Substitutions in a minibinder against a C40 family peptidase

The target was a C40 family peptidase from Eggerthellaceae, possibly a single domain of the protein.

Target sequence: MPPSGSVVDFARSQIGVPYEWGGSTPNVGLDCSGLTSWCWQQATGIWIGRTDGAQYSSARWRGPLSEAQPGDVLWTSGHVGICTSAGGGSYIHAPQPGQTVCESSWPQFVCALRW

Starting binder sequence: QSEIIKFLEKMLEKIKSELDKGNVEEAEKLFKEFMKEVAEILKNGKVDEEERQQVLKIFYQAQDVMDSYYDAN

This is the structural model for those sequences.
């Protein structure tokens, strides 16, 4: 795998990693914003913030889900994920305690964030 | 059901109370217990879809409460 992969590529590499609150260690344990921040740091070198609130505040662009592109951070208060399809219909996230990083299509996000 | 939601909301209020007092270690202990309860409730399929979404909403609120405390410091 090339080390310069996309944000989505890095998110896919973490599927199966356990959810851990406060987790920011790839392949070991991640929470929702630990996953998104790691993916963006690896793919782009941009530090987007450690928490969902910090990511919202620091985003250079915030837009409706209809404008979401793969790699954007999909956001709702308390949760984030990495968009995998245009329009925000699918994403990869670290969902909740007892689960692992996975792809999902449950409609829960309210906007897209980009840097 | 409604009893599950009341239970989780009560735990969240206890967490908020401990943070208001500055008792971070106790708040973290309570939050870890809260996460265990959430995982058990959602893992076993004890709730319907609407209640599942309500449980996740409360969990997201609790996560934000804990995260906001650390962001402030």
């Amino acid at each position: 795998m090339p080390p310069s992969g996309s944000v989505v590529d890095f998110a896919r590499s973490q599927i199966g990693v356990p959810y851990e609150w406060g987790g920011s260690t790839p392949n070991v344990g991640l929470d929702c914003s630990g996953l998104t921040s790691w993916c963006w740091q690896q793919a782009t070198g941009i530090w987007i913030g450690r928490t969902d609130g910090a990511q919202y505040s620091s985003a250079r662009w915030r837009g409706p889900l209809s404008e979401a592109q793969p790699g954007d951070v999909l956001w709702t208060s308390g949760h984030v994920g990495i968009c995998t399809s245009a329009g925000g219909g699918s994403y990869i996230h670290a969902p909740q305690p007892g689960q692992t990083v996975c792809e999902s299509s449950w409609p829960q996000f309210v906007c897209a964030l980009r840097w | 059901q409604s009893e599950i939601i009341k239970f989780l909301e009560k735990m969240l209020e206890k967490i908020k109370s401990e943070l208001d007092k500055g008792n971070v270690e106790e708040a973290e202990k309570l939050f870890k217990e809260f996460m265990k309860e959430v995982a058990e409730i959602l893992k076993n399929g004890k709730v319907d879809e609407e209640e599942r979404q309500q449980v996740l909403k409360i969990f997201y609120q609790a996560q934000d409460v804990m995260d906001s405390y650390y962001d402030a410091n």

All structures and effects on binding described here were computed, and none was measured.

The first variant carried Asp67→Lys in the binder's third helix. The aspartate had hydrogen-bonded to target Trp21, rested against target Thr51 and lain near the like charge of target Asp52. The modelled interface deteriorated, and the starting design was kept. The lysine formed a salt bridge with target Asp31 and a hydrogen bond to target Ser33, but it only packed against Trp21 and came close to the positive target Arg50. Losing the Trp21 hydrogen bond and exchanging one repulsion for another may have outweighed the salt bridge.

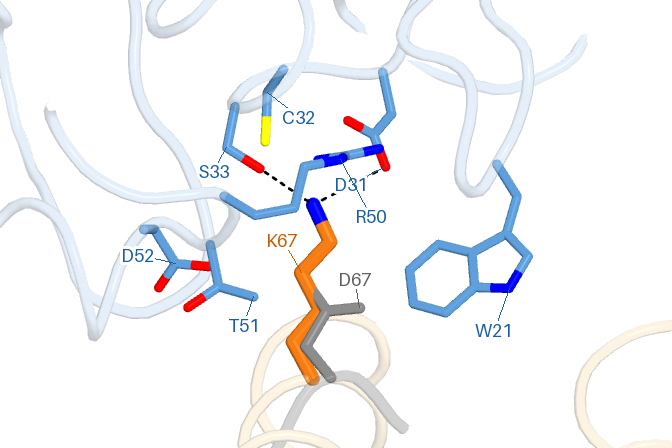
Asp67→Lys, with the old side chain in gray, the new one in orange and target residues, including Trp21, Asp31, Arg50 and Asp52, in blue. Only one of the repeated predictions is pictured each time, with dashes for its possible hydrogen bonds; the text counts only contacts that most of the models share.

Phe31→Tyr added a hydroxyl to a ring in the binder's second helix that had packed against target Trp21. This was predicted to be severely damaging and was dropped. The variant could not be placed on the target with confidence, so no contacts explain the result. One possibility is that the site had neither room nor a partner for a polar group.

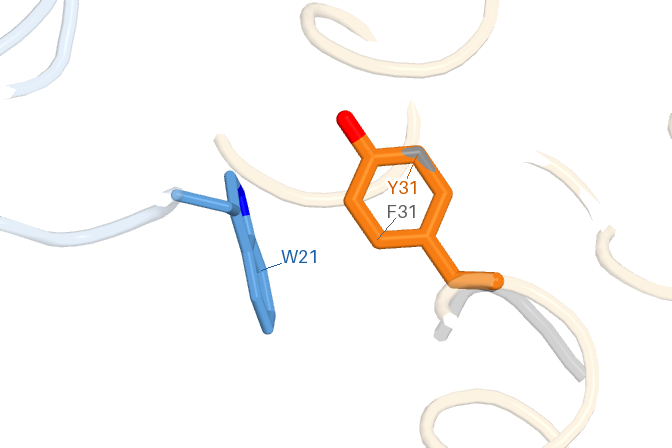
Phe31→Tyr beside target Trp21.

Ala39→Ser + Glu49→Met + Phe59→Trp altered both of these helices. Ala39 had lain against target Pro97, Glu49 had grazed target Trp106, and Phe59 had packed against target Tyr19, Gln96 and Pro97. The combination was predicted to be damaging and was discarded. Ser39 still met Pro97, while Met49 found no stable partner. Trp59 reached target Trp21 but left Gln96, and binder Met35 and Asp67 lost contacts with Pro97 and Trp21, respectively. The larger ring may have disturbed its neighbours, although its effect cannot be separated from the others.

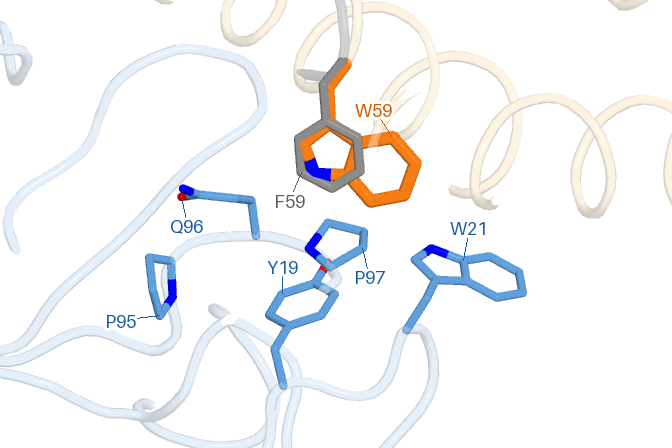
Phe59→Trp among target Tyr19, Trp21, Gln96 and Pro97.

Gln53→Arg replaced a residue in the binder's third helix that had only brushed target Trp106. The modelled interface improved, making this the best design so far. The arginine packed against Trp106. Its long chain and flat, positively charged end are well suited to lying on an aromatic ring, which probably accounts for the gain.

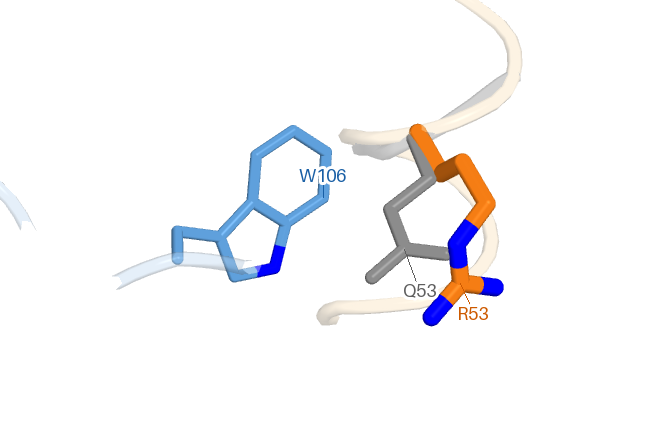
Gln53→Arg beside target Trp106.

Asp67→Lys was then tested with Arg53 in place. The binder's aspartate still hydrogen-bonded to target Trp21 and sat by target Thr51 and Asp52. The prediction was again for a damaging effect, and the lysine was not kept. As before, it paired with target Asp31 and bonded to target Ser33, at the cost of the Trp21 hydrogen bond and an approach to target Arg50. Binder Asp64 also lost its bond to the backbone of target Gly78, as it had in the first variant, suggesting that the cost extended to neighbouring residues.

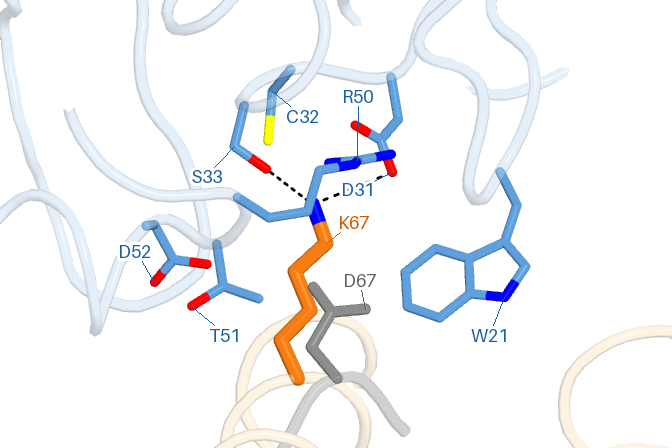
Asp67→Lys among target Trp21, Asp31, Ser33, Arg50 and Asp52.

The next variant combined Ala39→Val + Gln63→Asn + Asp64→Ala. Ala39 had touched target Pro97, and Gln63 had hydrogen-bonded to target Tyr19 and the Gly78 backbone. Asp64 had bonded to target Ser77 and the same backbone, while lying near target Asp52. The modelled interface deteriorated, so all were set aside. Val39 stayed on Pro97, and Asn63 kept the Gly78 bond while switching from Tyr19 to target Trp21. Ala64 made only faint contact, and binder Leu42 left target Gln96. Giving up the hydrogen bonds of Asp64 may have cost more here than relief of its repulsion returned.

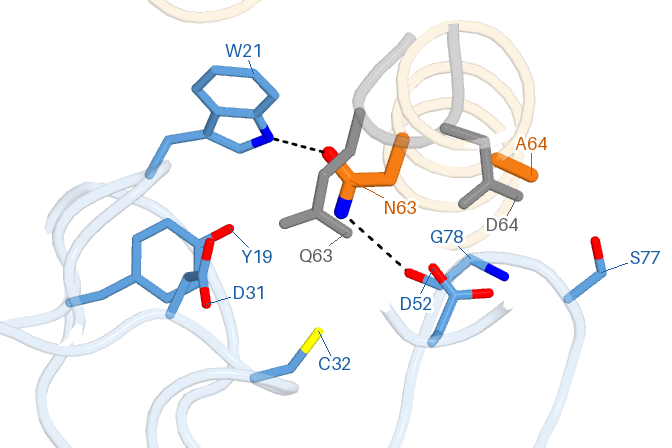
Gln63→Asn and Asp64→Ala near target Tyr19, Trp21, Asp52, Ser77 and Gly78.

Asp48→Ser changed a binder loop residue that had no lasting contact with the target. It was predicted to be neutral and was not adopted. The serine made no stable contact either, as might be expected away from the interface.

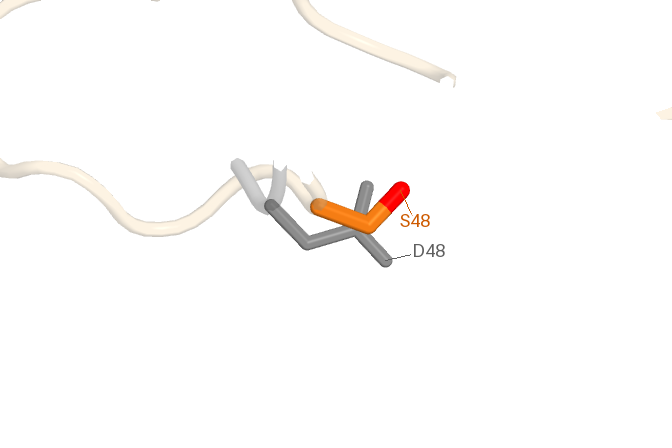
Asp48→Ser, with no target residue near enough to be drawn.

Ala39→Val + Leu56→Val + Gln63→Asn came next. Ala39 had rested on target Pro97, Leu56 had packed against target Gln96 and Trp106, and Gln63 had bonded to target Tyr19 and Gly78. This set was predicted to be advantageous and became the best design so far. Val39 touched target Gly98 as well as Pro97, Val56 retained Trp106, and binder Lys57 joined it on that ring. Asn63 bonded to the Gly78 backbone and to target Trp21, which lost its bond to binder Asp67. The earlier variant with Val39 and Asn63 had started from the same design, so the difference lay in shortening residue 56, retaining Asp64, or both. The smaller valine may have let the helix settle closer to Trp106.

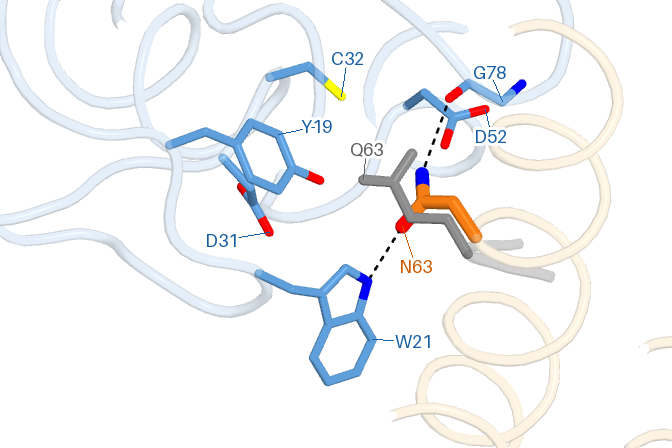
Gln63→Asn near target Tyr19, Trp21 and Gly78.

Val39→Tyr + Arg53→Leu + Lys57→Leu replaced the binder's valine on target Pro97 and Gly98 and its two basic residues on target Trp106. The modelled interface deteriorated sharply, and none was retained. Each new side chain touched the same partners as the old one, although binder Leu42 lost target Gln96, so the contacts explain little of so large a fall. Leucines cannot offer the attraction between a positive charge and an aromatic ring, and tyrosine may have been too bulky at position 39.

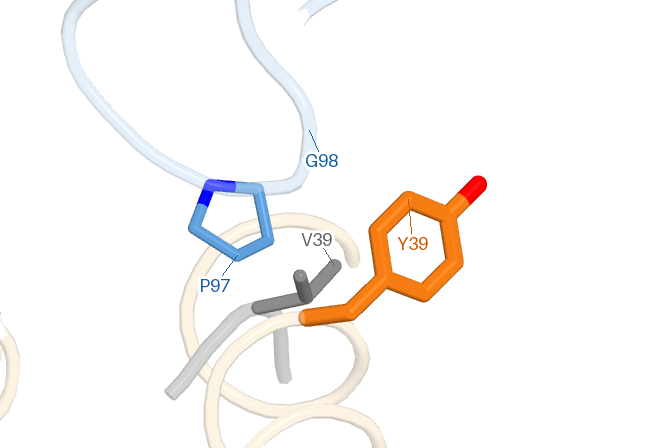
Val39→Tyr against target Pro97 and Gly98.

Tyr70→Asn removed a ring in the binder's third helix that had packed against target Trp21. The predicted effect was damaging, and the tyrosine stayed. Asparagine scarcely reached Trp21, suggesting that this position needed a side chain long and broad enough to cover part of the tryptophan.

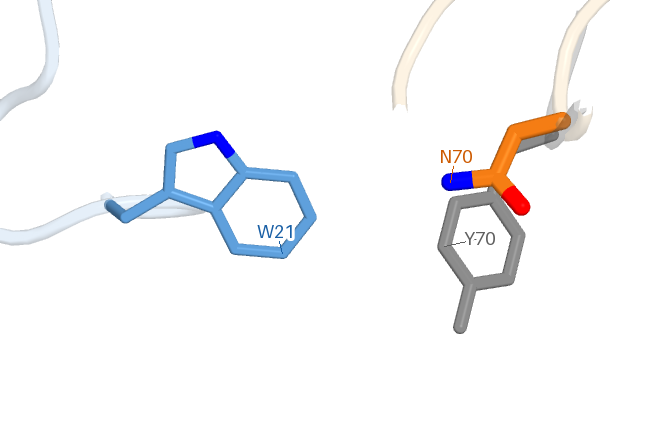
Tyr70→Asn beside target Trp21.

Asp67→Lys was next made in the design containing Asn63. Here the binder's aspartate touched target Thr51 and lay near target Asp52, but had no hydrogen bond to target Trp21. The substitution was predicted to be tolerated, with no clear gain, and the best design so far stood. The lysine packed against Trp21 and Thr51 and paired with target Asp31, still near target Arg50. With the Trp21 bond now supplied by Asn63, there was probably less to lose by removing the aspartate.

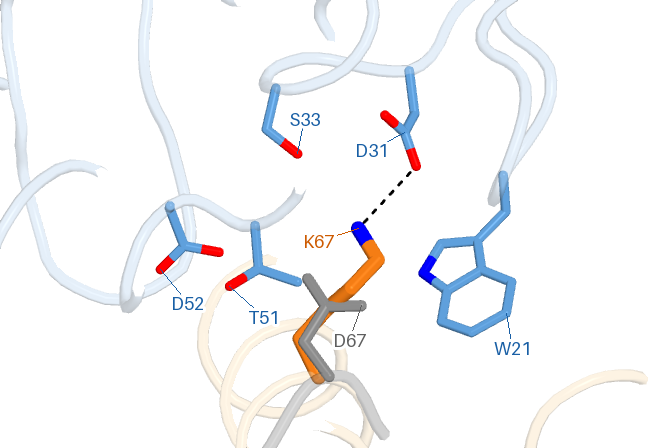
Asp67→Lys near target Trp21, Asp31, Thr51 and Asp52.

Another variant joined Phe34→Leu + Asp64→Ala + Asp67→Lys. Phe34 had no stable target contact. Asp64 had bonded to target Ser77 and touched target Gly78, Asp67 had touched target Thr51, and both lay near target Asp52. The modelled interface improved, and all three were carried forward. Leu34 stayed off the target, Ala64 only grazed Ser77 and Gly78, and Lys67 formed its salt bridge with target Asp31. Since the lysine alone had been neutral, the gain needed at least one of the other substitutions. Clearing both negative charges from around Asp52 is a plausible reason, especially as Asp64 had already lost its Gly78 bond, but Leu34 might also have helped within the binder.

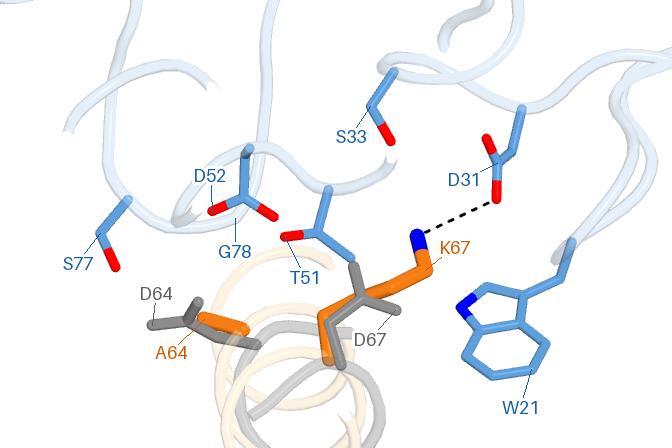
Asp67→Lys and Asp64→Ala near target Trp21, Asp31, Asp52, Ser77 and Gly78.

In Phe31→Met + Lys57→Ala + Tyr60→Arg, the outgoing phenylalanine had packed against target Trp21 and the lysine against target Trp106. The tyrosine had lain on target Gly78, His79 and Gln108, hydrogen-bonding to the latter two. The modelled interface was about as good as before, and the variant was not adopted. Met31 kept the Trp21 contact, while Ala57 and binder Val56 lost Trp106. Arg60 preserved the bonds to His79 and Gln108 and added one to the backbone of target Pro95. Gains and losses may have cancelled, so the individual substitutions need not have been neutral.

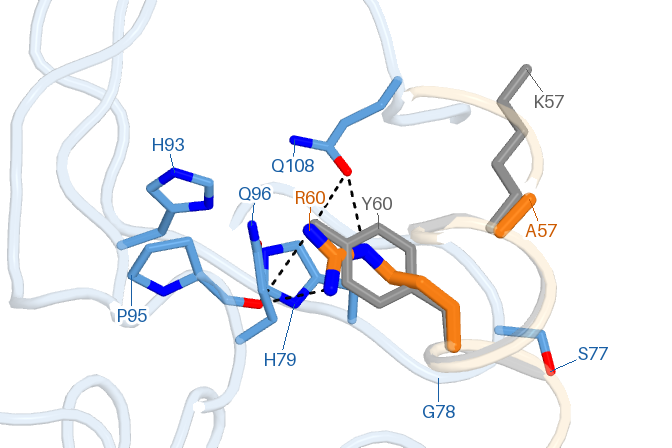
Tyr60→Arg and Lys57→Ala, with target His79, Pro95 and Gln108 among the residues drawn.

Tyr60→Phe removed just the hydroxyl from the binder residue that hydrogen-bonded to target His79 and Gln108. It was predicted to be highly damaging, and the tyrosine was retained. The ring still packed against target Gly78, His79 and Gln108, but the hydrogen bonds were gone, and binder Val56 and Lys57 came away from target Trp106. Together with the Arg60 variant, this suggests that hydrogen bonding mattered more here than the ring itself.

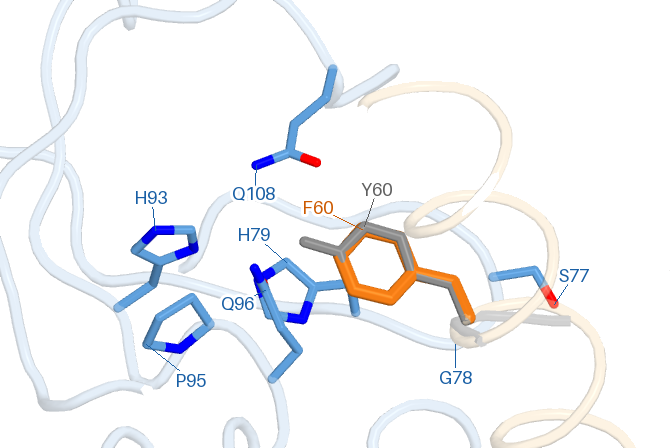
Tyr60→Phe among target Gly78, His79 and Gln108.

Met35→Phe + Tyr60→Ser + Lys67→Asn altered a broad stretch of the binder's surface. Met35 had packed against target Trp21 and Pro97, Tyr60 had bonded to target His79 and Gln108, and Lys67 had paired with target Asp31. The predicted damage was severe, and the set was rejected. No reliable binding arrangement emerged, leaving the cause uncertain. Serine was probably too short to replace the tyrosine's bonds, asparagine could not form a salt bridge, and phenylalanine may have fitted less readily than flexible methionine.

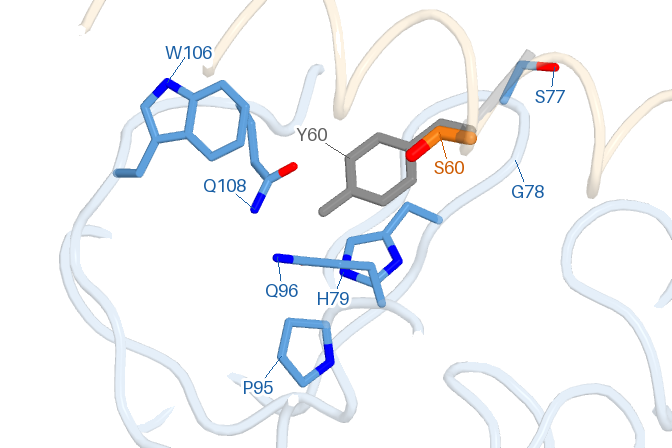
Tyr60→Ser near target Gly78, His79 and Gln108, with the variant laid onto the earlier design's pose.

Val39→Thr + Leu42→Ile + Asn63→Glu replaced binder residues that had, respectively, touched target Pro97, touched target Gln96, and hydrogen-bonded to target Trp21 and the Gly78 backbone. The modelled interface deteriorated greatly, and the best design so far was unchanged. Thr39 hardly reached Pro97, and Ile42 shifted to target Gln99. Glu63 exchanged the asparagine's bonds for one to target Tyr19 and brought a negative charge near target Asp31, while binder Tyr60 lost target Gln108. Repulsion and looser packing could both have contributed.

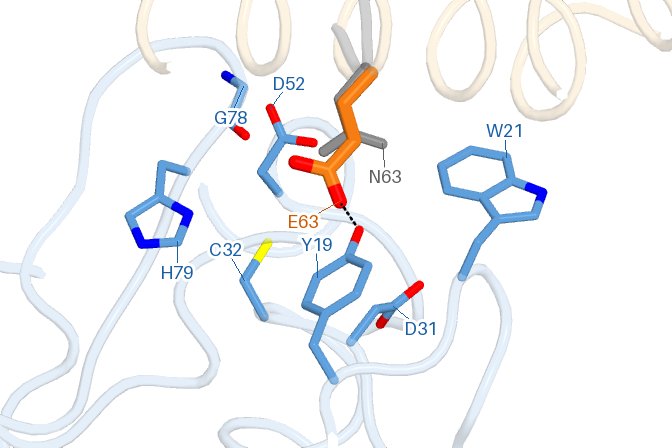
Asn63→Glu near target Tyr19, Trp21, Asp31 and Gly78.

The best design overall therefore carried Phe34→Leu + Ala39→Val + Gln53→Arg + Leu56→Val + Gln63→Asn + Asp64→Ala + Asp67→Lys. Its modelled interface was much better than that of the starting design and was predicted with confidence.

Final binder sequence: QSEIIKFLEKMLEKIKSELDKGNVEEAEKLFKELMKEVVEILKNGKVDEEERRQVVKIFYQANAVMKSYYDAN

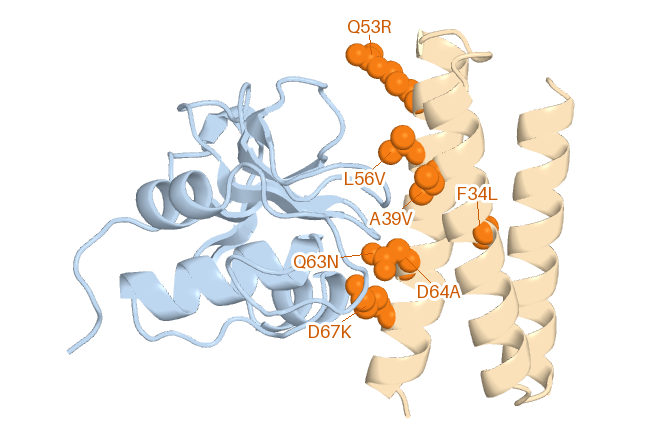
The final complex, with the target in pale blue, the binder in pale orange and the side chains that differ from the start as orange spheres.

The predictions favor a binder that covers the target's two tryptophans. Around target Trp21, they favor nonpolar side chains at binder positions 31 and 35 and a large one such as tyrosine at 70. On target Trp106, they favor arginine at 53, accompanied in the best design by Val56 and Lys57. The target's Gln96 and Pro97 were covered by hydrophobic residues of the binder, with compact Val39 alongside Met35, Leu42 and Phe59, though these were not tested singly.

Among polar contacts, the predictions favor a long hydrogen-bonding side chain at binder position 60 that reaches target His79 and Gln108, and a neutral amide at 63 that links target Trp21 and Gly78. Binder Asp71 kept its bond to target Thr51 but was never varied. Near target Asp31 and Asp52, Lys67 and Ala64 were favored only together with Leu34, in a design that already had Asn63 and Val56. The predictions argue against tyrosine at 31, phenylalanine at 60 and asparagine at 70. Less firmly, because these came in combinations, they also argue against a negative charge at 63, a bulky or polar residue at 39, and replacing both positive charges on target Trp106 with leucines.